# Antibody Fv mutants against a Nonomuraea cupredoxin domain-containing protein

Target: MINVTVNEFSFVIAKRDLAAGTYTFMIDNVGSAPHAMALEGPAVGTQQSDVVDGGKQTEWTVTLQAGTYEVWCPVGNHRAQGMETTLTVK

Starting Fv: VH: EVKLDETGGGLVQPGRPMKLSCVASGFTRNNYGINWVRQSPEKGLEWVAQIITADPETETYYSDSVKGRFTISRDDSKSSVYLQMNNLRAEDMGIYYCTSKYDEGDYWGQGTLVTVSA VL: DVVMTQTPLSLPVSLGDQASISCRSSQSVVDIDGYSWLHWYLQKPGQSPKLLIYKASNRASGVPDRFSGSGSGTDFTLKISRVEAEDLGVYFCSQALDAPPTFGGGTKLEIK

Predicted structure:
């Protein structure tokens, strides 16, 4: 289980040193706008969480293979405003 | 239950500072956000600033109209959020609310009036 | 920023009348799942705004069913089927899809 805090416009991912495996992300939206977590990387196309209202949380389970993943918010204009990061899985 | 209570408003001359306080209680999770929203007759409701707790980090965000002049901060030991307003202008006058979206609620304090006059 | 435009600015009514308030956004406030991130607030005299309708059509807790919201995309309507004295005040729409959140200029519902 990995805590992810989201807001306008960042991801704070509590653990970034990941091995290949299945993870549950606990996504906590402390902002006012809706946010979601999208991932794209090797072996799979885009996957994304449910949209999370401001002040609410969701769980999102995903299986990650080794590689570098792009992580962004697909809601509204949030990626263009800088809501993106990368995640390296070994 | 989340409760928000603003204080610190009053009369201030242009160019001078003022500090607002928001006593915030009833949050049961470690991570939450507090906003300042202001209301004036000319511009209506405007978002001003946000502070969030993303333990161990604290993030702050500002509207373009107040960047460089306003600083939002918190003191968890006093359950308080502050808005330090420097170099106040006539356009900054209005009622200032602290607000939060938390769980299923949309919480607003009662507001504190800031008057900027020469 | 997303500009929210409300009409009318003032809406004089008699008690028991139907009232209708319009809100238009400068761009779509619909997310990728089809939800409209358009909210309505009522601010009674001397009070702070209180949430009335969220996501275009959902009544907040305790809000009477004479209030209804509709619309999608950029055009939204709030209706009050039978205006009561407690409904008087200023109604604001807001969008919460894109940051910063932005608000309409308000519609004052008042007795004519």
């Amino acid at each position: 289980m990995i805590n992810v805090t989201v807001n306008e416009f960042s991801f704070v991912i509590a653990k970034r040193d990941l091995a290949a495996g299945t993870y549950t992300f606990m996504i906590d939206n402390v902002g006012s706008a809706p946010h979601a977590m999208a991932l794209e990387g090797p072996a799979v196309g885009t996957q994304q969480s449910d949209v999370v209202d401001g002040g609410k949380q969701t769980e999102w389970t995903v299986t990650l293979q080794a590689g570098t993943y792009e992580v962004w918010c697909p809601v509204g204009n949030h990626r263009a405003q800088g809501m993106e990061t990368t995640l390296t899985v070994k | 239950e989340v409760k928000l209570d603003e204080t610190g408003g009053g009369l201030v001359q242009p160019g001078r500072p003022m500090k607002l306080s928001c006593v915030a209680s009833g949050f049961t999770r470690n991570n939450y956000g507090i906003n300042w929203v202001r209301q004036s007759p000319e511009k209506g409701l405007e978002w001003v600033a946000q502070i969030i707790t993303a333990d161990p980090e604290t993030e702050t965000y500002y509207s373009d109209s107040v960047k460089g002049r306003f600083t939002i901060s918190r003191d968890d030991s006093k359950s308080s959020v502050y808005l330090q307003m420097n170099n106040l202008r006539a356009e900054d006058m209005g009622i200032y609310y602290c607000t939060s979206k938390y769980d299923e609620g949309d919480y607003w304090g009662q507001g504190t009036l800031v008057t900027v006059s020469a | 920023d997303v500009v929210m435009t409300q009409t009318p600015l003032s809406l004089p009514v008699s008690l028991g009348d139907q009232a209708s308030i319009s809100c238009r956004s400068s761009q779509s406030v619909v997310d990728i799942d089809g939800y409209s991130w358009l909210h309505w607030y009522l601010q009674k005299p001397g009070q702070s705004p209180k949430l009335l309708i969220y996501k275009a059509s959902n009544r907040a807790s305790g809000v009477p069913d004479r209030f209804s919201g509709s619309g999608s995309g950029t055009d939204f309507t709030l209706k009050i089927s039978r205006v009561e004295a407690e409904d008087l005040g200023v109604y604001f729409c807001s969008q919460a899809l894109d940051a910063p959140p932005t608000f309409g200029g308000g519609t004052k519902l008042e007795i004519k």

The site on this target, from an unclassified Nonomuraea, spanned strands, loops and a little helix. The heavy chain met target Thr5, Asn7, Glu8, Val30, Ser32, Gly54 and Gly55, while the light chain covered Phe9, Pro34, Asp53 and parts of the stretch from Pro74 to His78. Numbering is sequential along each chain, not by an antibody scheme.

Nothing was assayed; all structures and binding effects were computed. Each mutant was compared with the parent sequence, the best design up to that point.

## 1. Heavy E104W

Relative to the parent sequence, heavy E104W was predicted to strongly disfavor complex formation. Heavy Glu104, in CDR-H3, had only grazed target Lys56, and with tryptophan the model could not place the antibody reliably. Trading a carboxylate for a bulky ring beside a lysine may have been costly. The swap was dropped.

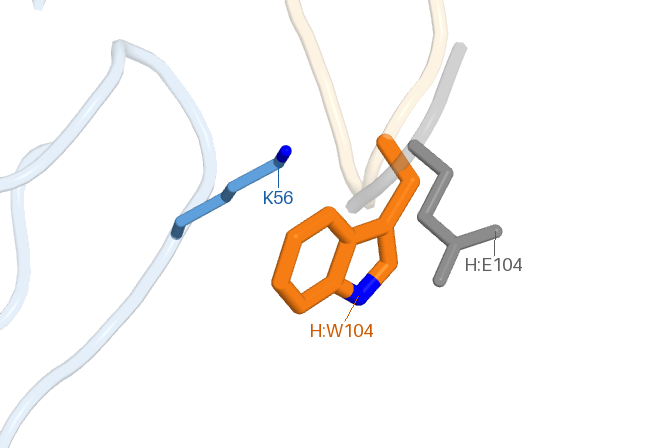
Heavy E104W beside target Lys56, with the old side chain gray, the new one orange and target residues blue. In every panel, a dashed line is a polar contact in that particular model; the text goes by what most predictions agree on, which may be fewer bonds.

## 2. Light W37Y

Per the model, light W37Y probably boosted affinity. This framework tryptophan had rested against target Pro34 and Asp53. Tyrosine kept the proline contact and hydrogen-bonded to Asp53, suggesting that a ring tipped with a hydroxyl suited this half-polar patch.

Elsewhere, light Asp31 engaged target Val75 and Gly76, heavy Gln50 switched from target Glu8 to Asn7, and heavy Asn35 lost its bond to target Ser32. The mutant became the parent sequence.

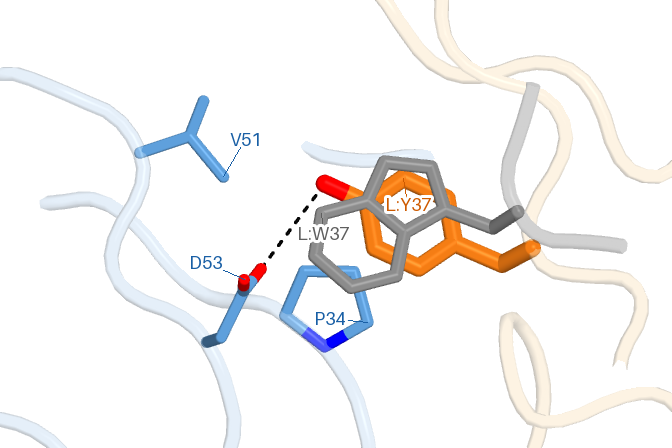
Light W37Y with target Pro34, Val51 and Asp53.

## 3. Heavy D103E and E104Y

With heavy D103E and E104Y, the predicted hold on the target was looser. Heavy Glu103 preserved the backbone hydrogen bond to target Gly55. Heavy Glu104 had formed a salt bridge with target Lys56 in the parent sequence, whereas tyrosine merely lay against it. Losing that charge pair was a plausible cause, consistent with the tryptophan mutant, though the swaps were not separated. Neither was kept.

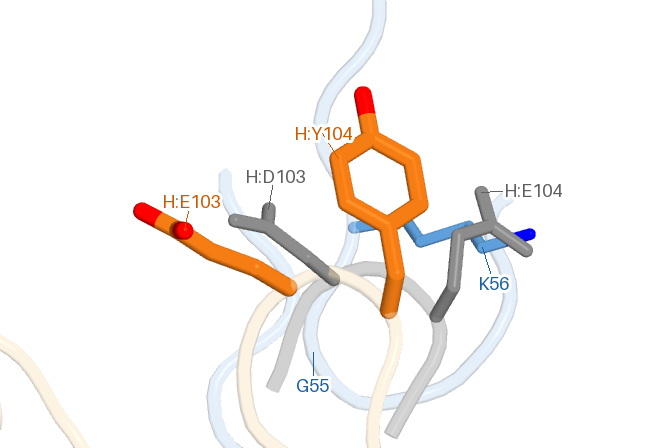
Heavy D103E and E104Y with target Gly55 and Lys56.

## 4. Heavy Y32F

Heavy Y32F seemed to leave modelled complex formation unaffected. Either ring at this CDR-H1 position only brushed target Val30, so the hydroxyl apparently contributed little. Tyrosine stayed.

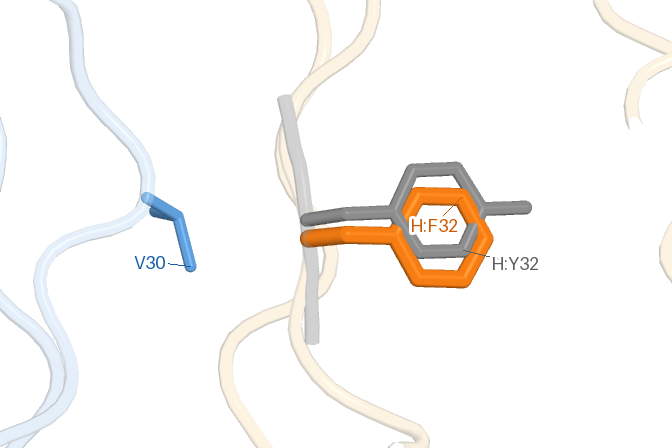
Heavy Y32F near target Val30.

## 5. Heavy T53S

According to the model, heavy T53S probably did not alter affinity. The CDR-H2 threonine had been in faint contact with target Thr5 and Val30. Serine, a methyl group smaller, lost that contact at no evident cost and was not adopted.

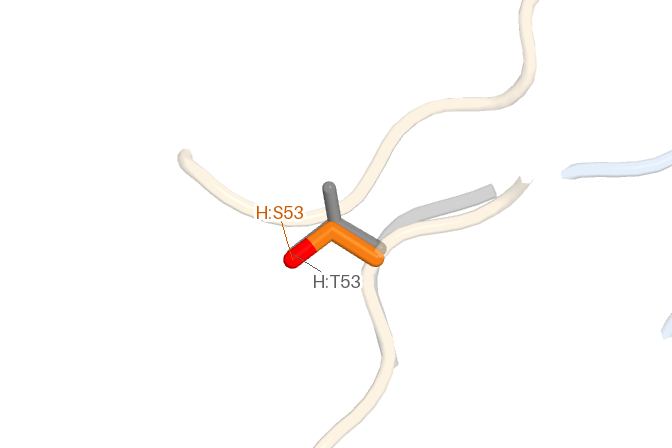
Heavy T53S, with no target residue close enough to be drawn.

## 6. Heavy D103F and light D31E

Heavy D103F with light D31E loosened the computed hold. Heavy Phe103 retained the backbone bond to target Gly55 and added packing against Gln57. In CDR-L1, light Glu31 touched target Val75 and bonded to the Gly76 backbone, just as aspartate had. Neighboring light Ile32 lost target Val51, but other contacts were gained, so the cause remained unclear. Both swaps were discarded.

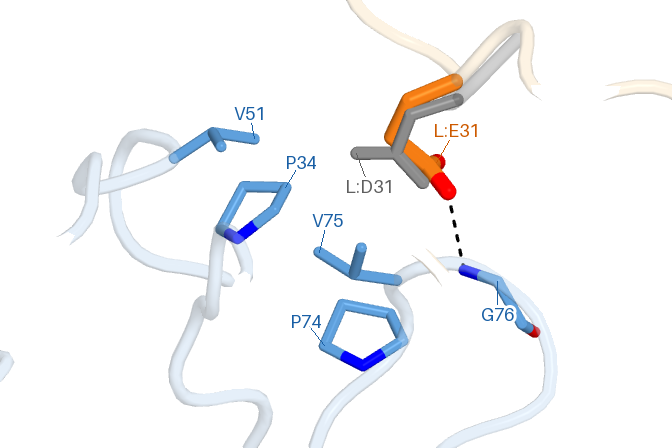
Light D31E with target Pro34, Val51, Pro74, Val75 and Gly76.

## 7. Light A99G

Compared with the parent sequence, light A99G appeared to favor complex formation in the model. The CDR-L3 alanine had sat against target Glu8 and Phe9, while glycine only skimmed Phe9 and Gln81. Adjacent light Asp98, however, gained a hydrogen bond to the backbone of target Asn77. Glycine's small size or flexibility may have let the loop settle better. This swap was carried forward.

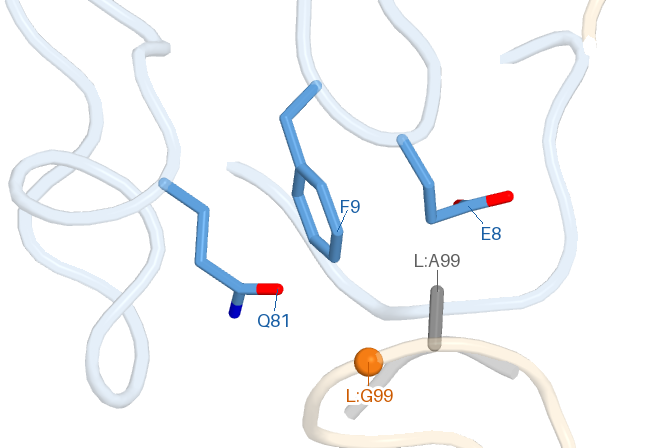
Light A99G with target Glu8, Phe9 and Gln81.

## 8. Heavy D55E

The model suggested that heavy D55E left affinity about the same. The CDR-H2 aspartate had no lasting target contact, and the longer glutamate just reached target Val12, which offers no partner for a charge. Aspartate remained.

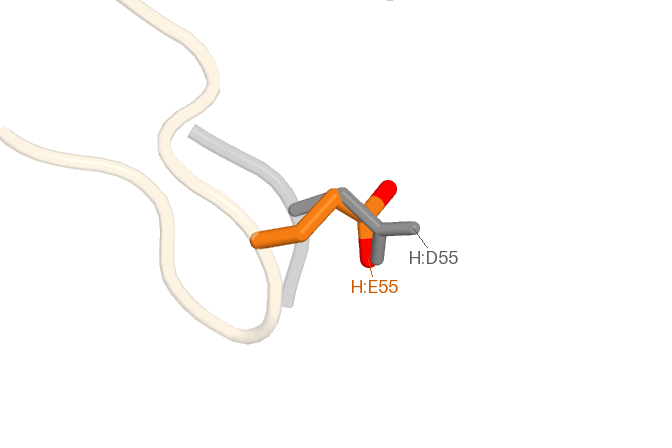
Heavy D55E, with no target residue near enough to show.

## 9. Heavy G33I and light A96S

With heavy G33I and light A96S, the predicted hold was far looser. Heavy Gly33 in CDR-H1 had lightly touched target Val30, and light Ala96 in CDR-L3 had nestled against target Ser32. The mutant yielded no dependable binding arrangement. A branched side chain may have crowded the glycine's space, but the added serine hydroxyl could also have mattered. Neither swap was retained.

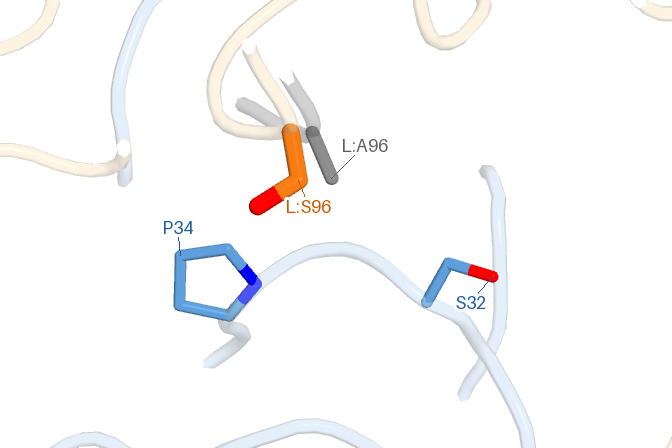
Light A96S with target Ser32 and Pro34.

## 10. Light P101R

Light P101R seemed to make no difference to computed complex formation. The CDR-L3 proline had made no consistent target contact, and arginine only grazed target Ser32, without finding an acidic partner. Heavy Lys101 gained packing against target Gly54, to no net benefit. Proline stayed.

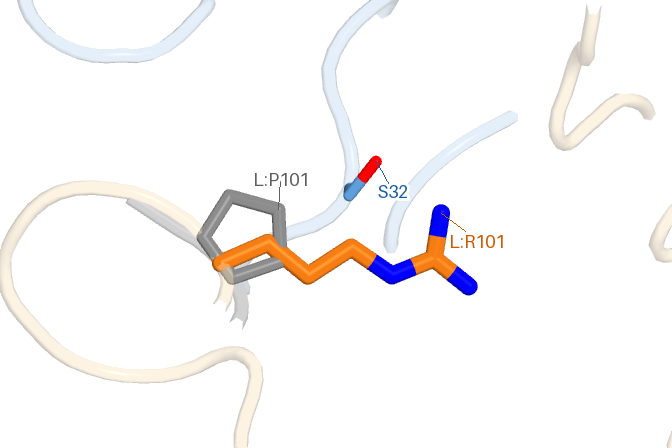
Light P101R near target Ser32.

## 11. Heavy E59Q

Per the model, heavy E59Q probably left affinity unchanged. Glutamate and glutamine at this CDR-H2 position both made only glancing contact with target Val12, so removing the charge alone appeared to achieve little. The parent sequence stood.

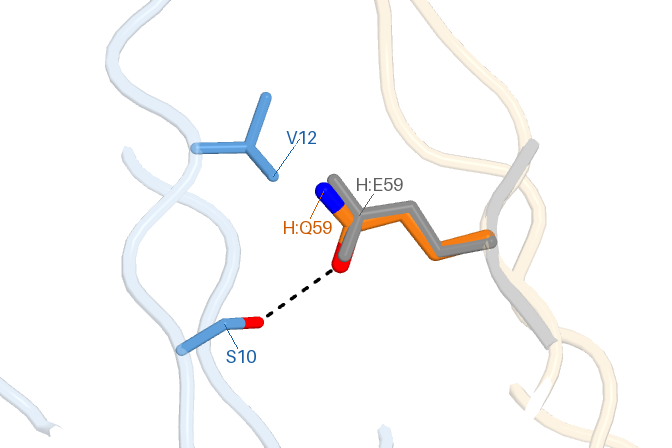
Heavy E59Q with target Ser10 and Val12.

## 12. Heavy A54P

Heavy A54P left the predicted hold neither tighter nor looser. Proline lay against target Thr5 and Val12 as alanine had, suggesting that either compact nonpolar residue suited this part of CDR-H2. Alanine was retained.

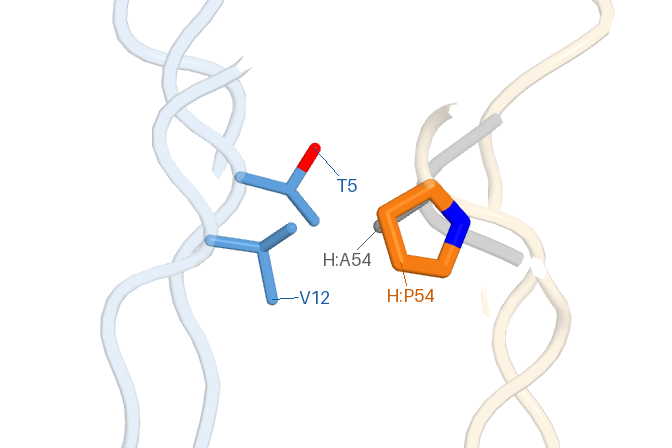
Heavy A54P with target Thr5 and Val12.

## 13. Light K55S and G99Y

Against the parent sequence, light K55S with G99Y was predicted to disfavor complex formation. Serine removed the salt bridge from light Lys55, in CDR-L2, to target Asp53. Light Tyr99 found no stable contact where glycine had skimmed target Phe9 and Gln81.

The antibody also shifted: heavy Arg29 left target Gly55 and Gln57 for Asp28, and heavy Asn31 moved from target Thr5 to Asn3. Either the lost charge or the added bulk could have been responsible. Both swaps were dropped.

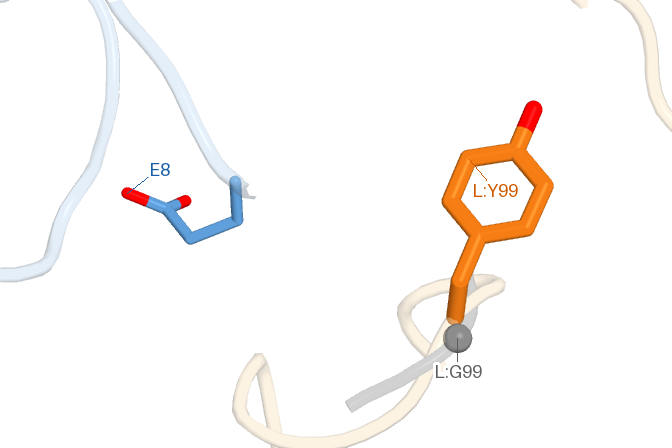
Light G99Y near target Glu8, with the old binder laid onto the new pose.

## 14. Heavy N31S and E59L

In the model, heavy N31S with E59L probably raised affinity. Heavy Ser31, in CDR-H1, gave up the asparagine's hydrogen bond to target Thr5 and only brushed Thr5, Asp28 and Val30. Heavy Leu59 grazed target Ser10 as well as Val12, and heavy Gln50 regained its bond to target Glu8.

Leucine may have suited the valine better than glutamate or glutamine had, but these faint contacts did not clearly explain the gain, and neither swap was tested alone. Both entered the parent sequence.

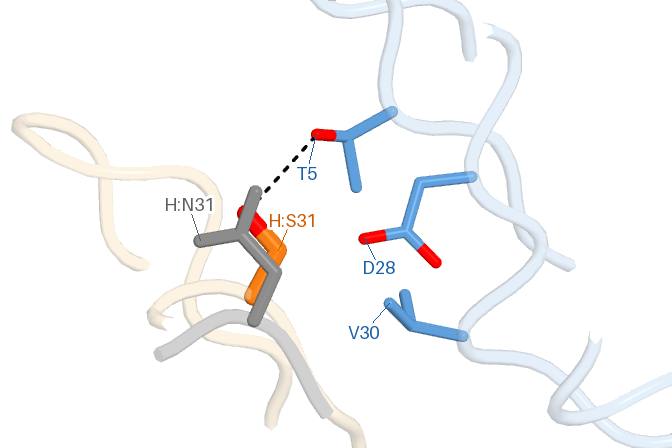
Heavy N31S with target Thr5, Asp28 and Val30.

## 15. Heavy D103N

After heavy D103N, the computed hold was essentially the same. Asparagine kept the backbone bond to target Gly55, as glutamate and phenylalanine had, so that bond evidently did not need a charged side chain. Aspartate stayed.

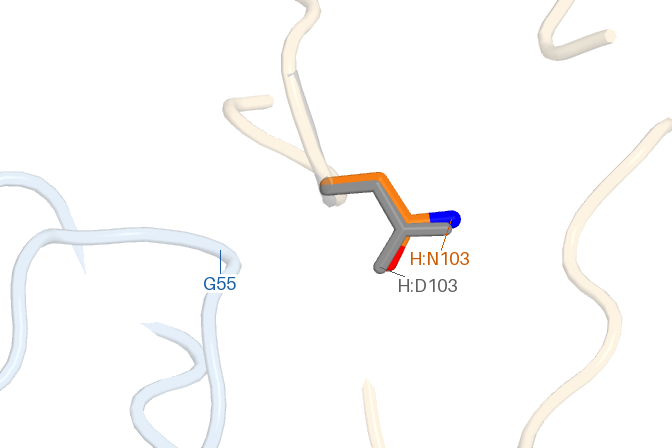
Heavy D103N beside target Gly55.

## 16. Heavy G33D and light Y37K

Heavy G33D with light Y37K seemed to strongly disfavor modelled complex formation, and no trustworthy pose emerged. Aspartate put a charge where glycine had bordered nonpolar target Val30. Lysine removed the ring that met target Pro34 and the hydroxyl that bonded to Asp53. Both mutants replacing heavy Gly33 fared very poorly, hinting at limited room, although each carried another swap. The parent sequence was kept.

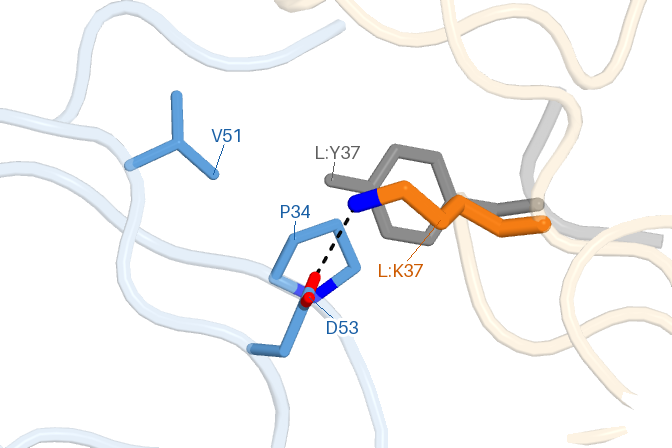
Light Y37K with target Pro34, Val51 and Asp53.

## The final design and what the target favored

The best design was mutant 14, carrying light W37Y and A99G and heavy N31S and E59L. It was predicted to bind far better than the starting Fv, with a confidently modelled interface.

Final Fv: VH: EVKLDETGGGLVQPGRPMKLSCVASGFTRNSYGINWVRQSPEKGLEWVAQIITADPETLTYYSDSVKGRFTISRDDSKSSVYLQMNNLRAEDMGIYYCTSKYDEGDYWGQGTLVTVSA VL: DVVMTQTPLSLPVSLGDQASISCRSSQSVVDIDGYSYLHWYLQKPGQSPKLLIYKASNRASGVPDRFSGSGSGTDFTLKISRVEAEDLGVYFCSQALDGPPTFGGGTKLEIK

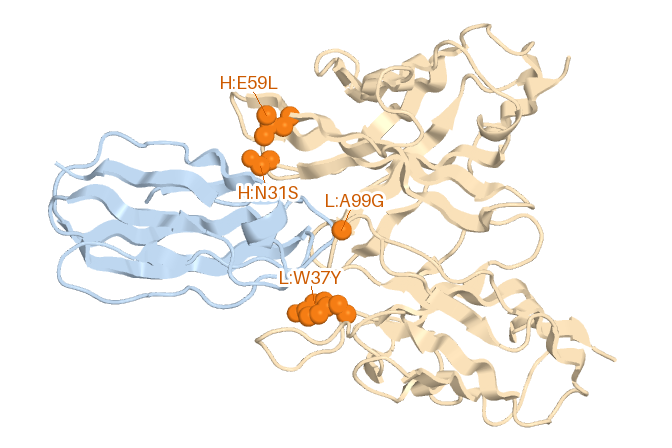
The whole final complex, with the target pale blue, the binder pale orange and side chains that differ from the start as orange spheres.

The predictions favored tyrosine at light 37, spanning target Pro34 and Asp53, and glycine at light 99, beside the light Asp98 bond to target Asn77. Heavy Ser31 and Leu59 were favored as a pair. Complementary charges were features of the best model: heavy Glu104 with target Lys56, light Lys55 with target Asp53, and heavy Arg29 with target Asp28.

The remaining interface relied on polar heavy Gln50 and Tyr61 at target Asn7, nonpolar heavy Ile52 and light Ile32 and Leu97 against target Val30, Val51 and Pro34 respectively, and the backbone of heavy 103 against target Gly55. The swaps tried singly at heavy 32, 53, 54, 55 and 103 and light 101 were tolerated without gain.

The predictions argued against aromatic residues at heavy 104. Less certainly, since these swaps came only in pairs, they also argued against replacing heavy Gly33, removing light Lys55, or placing lysine at light 37 or tyrosine at light 99.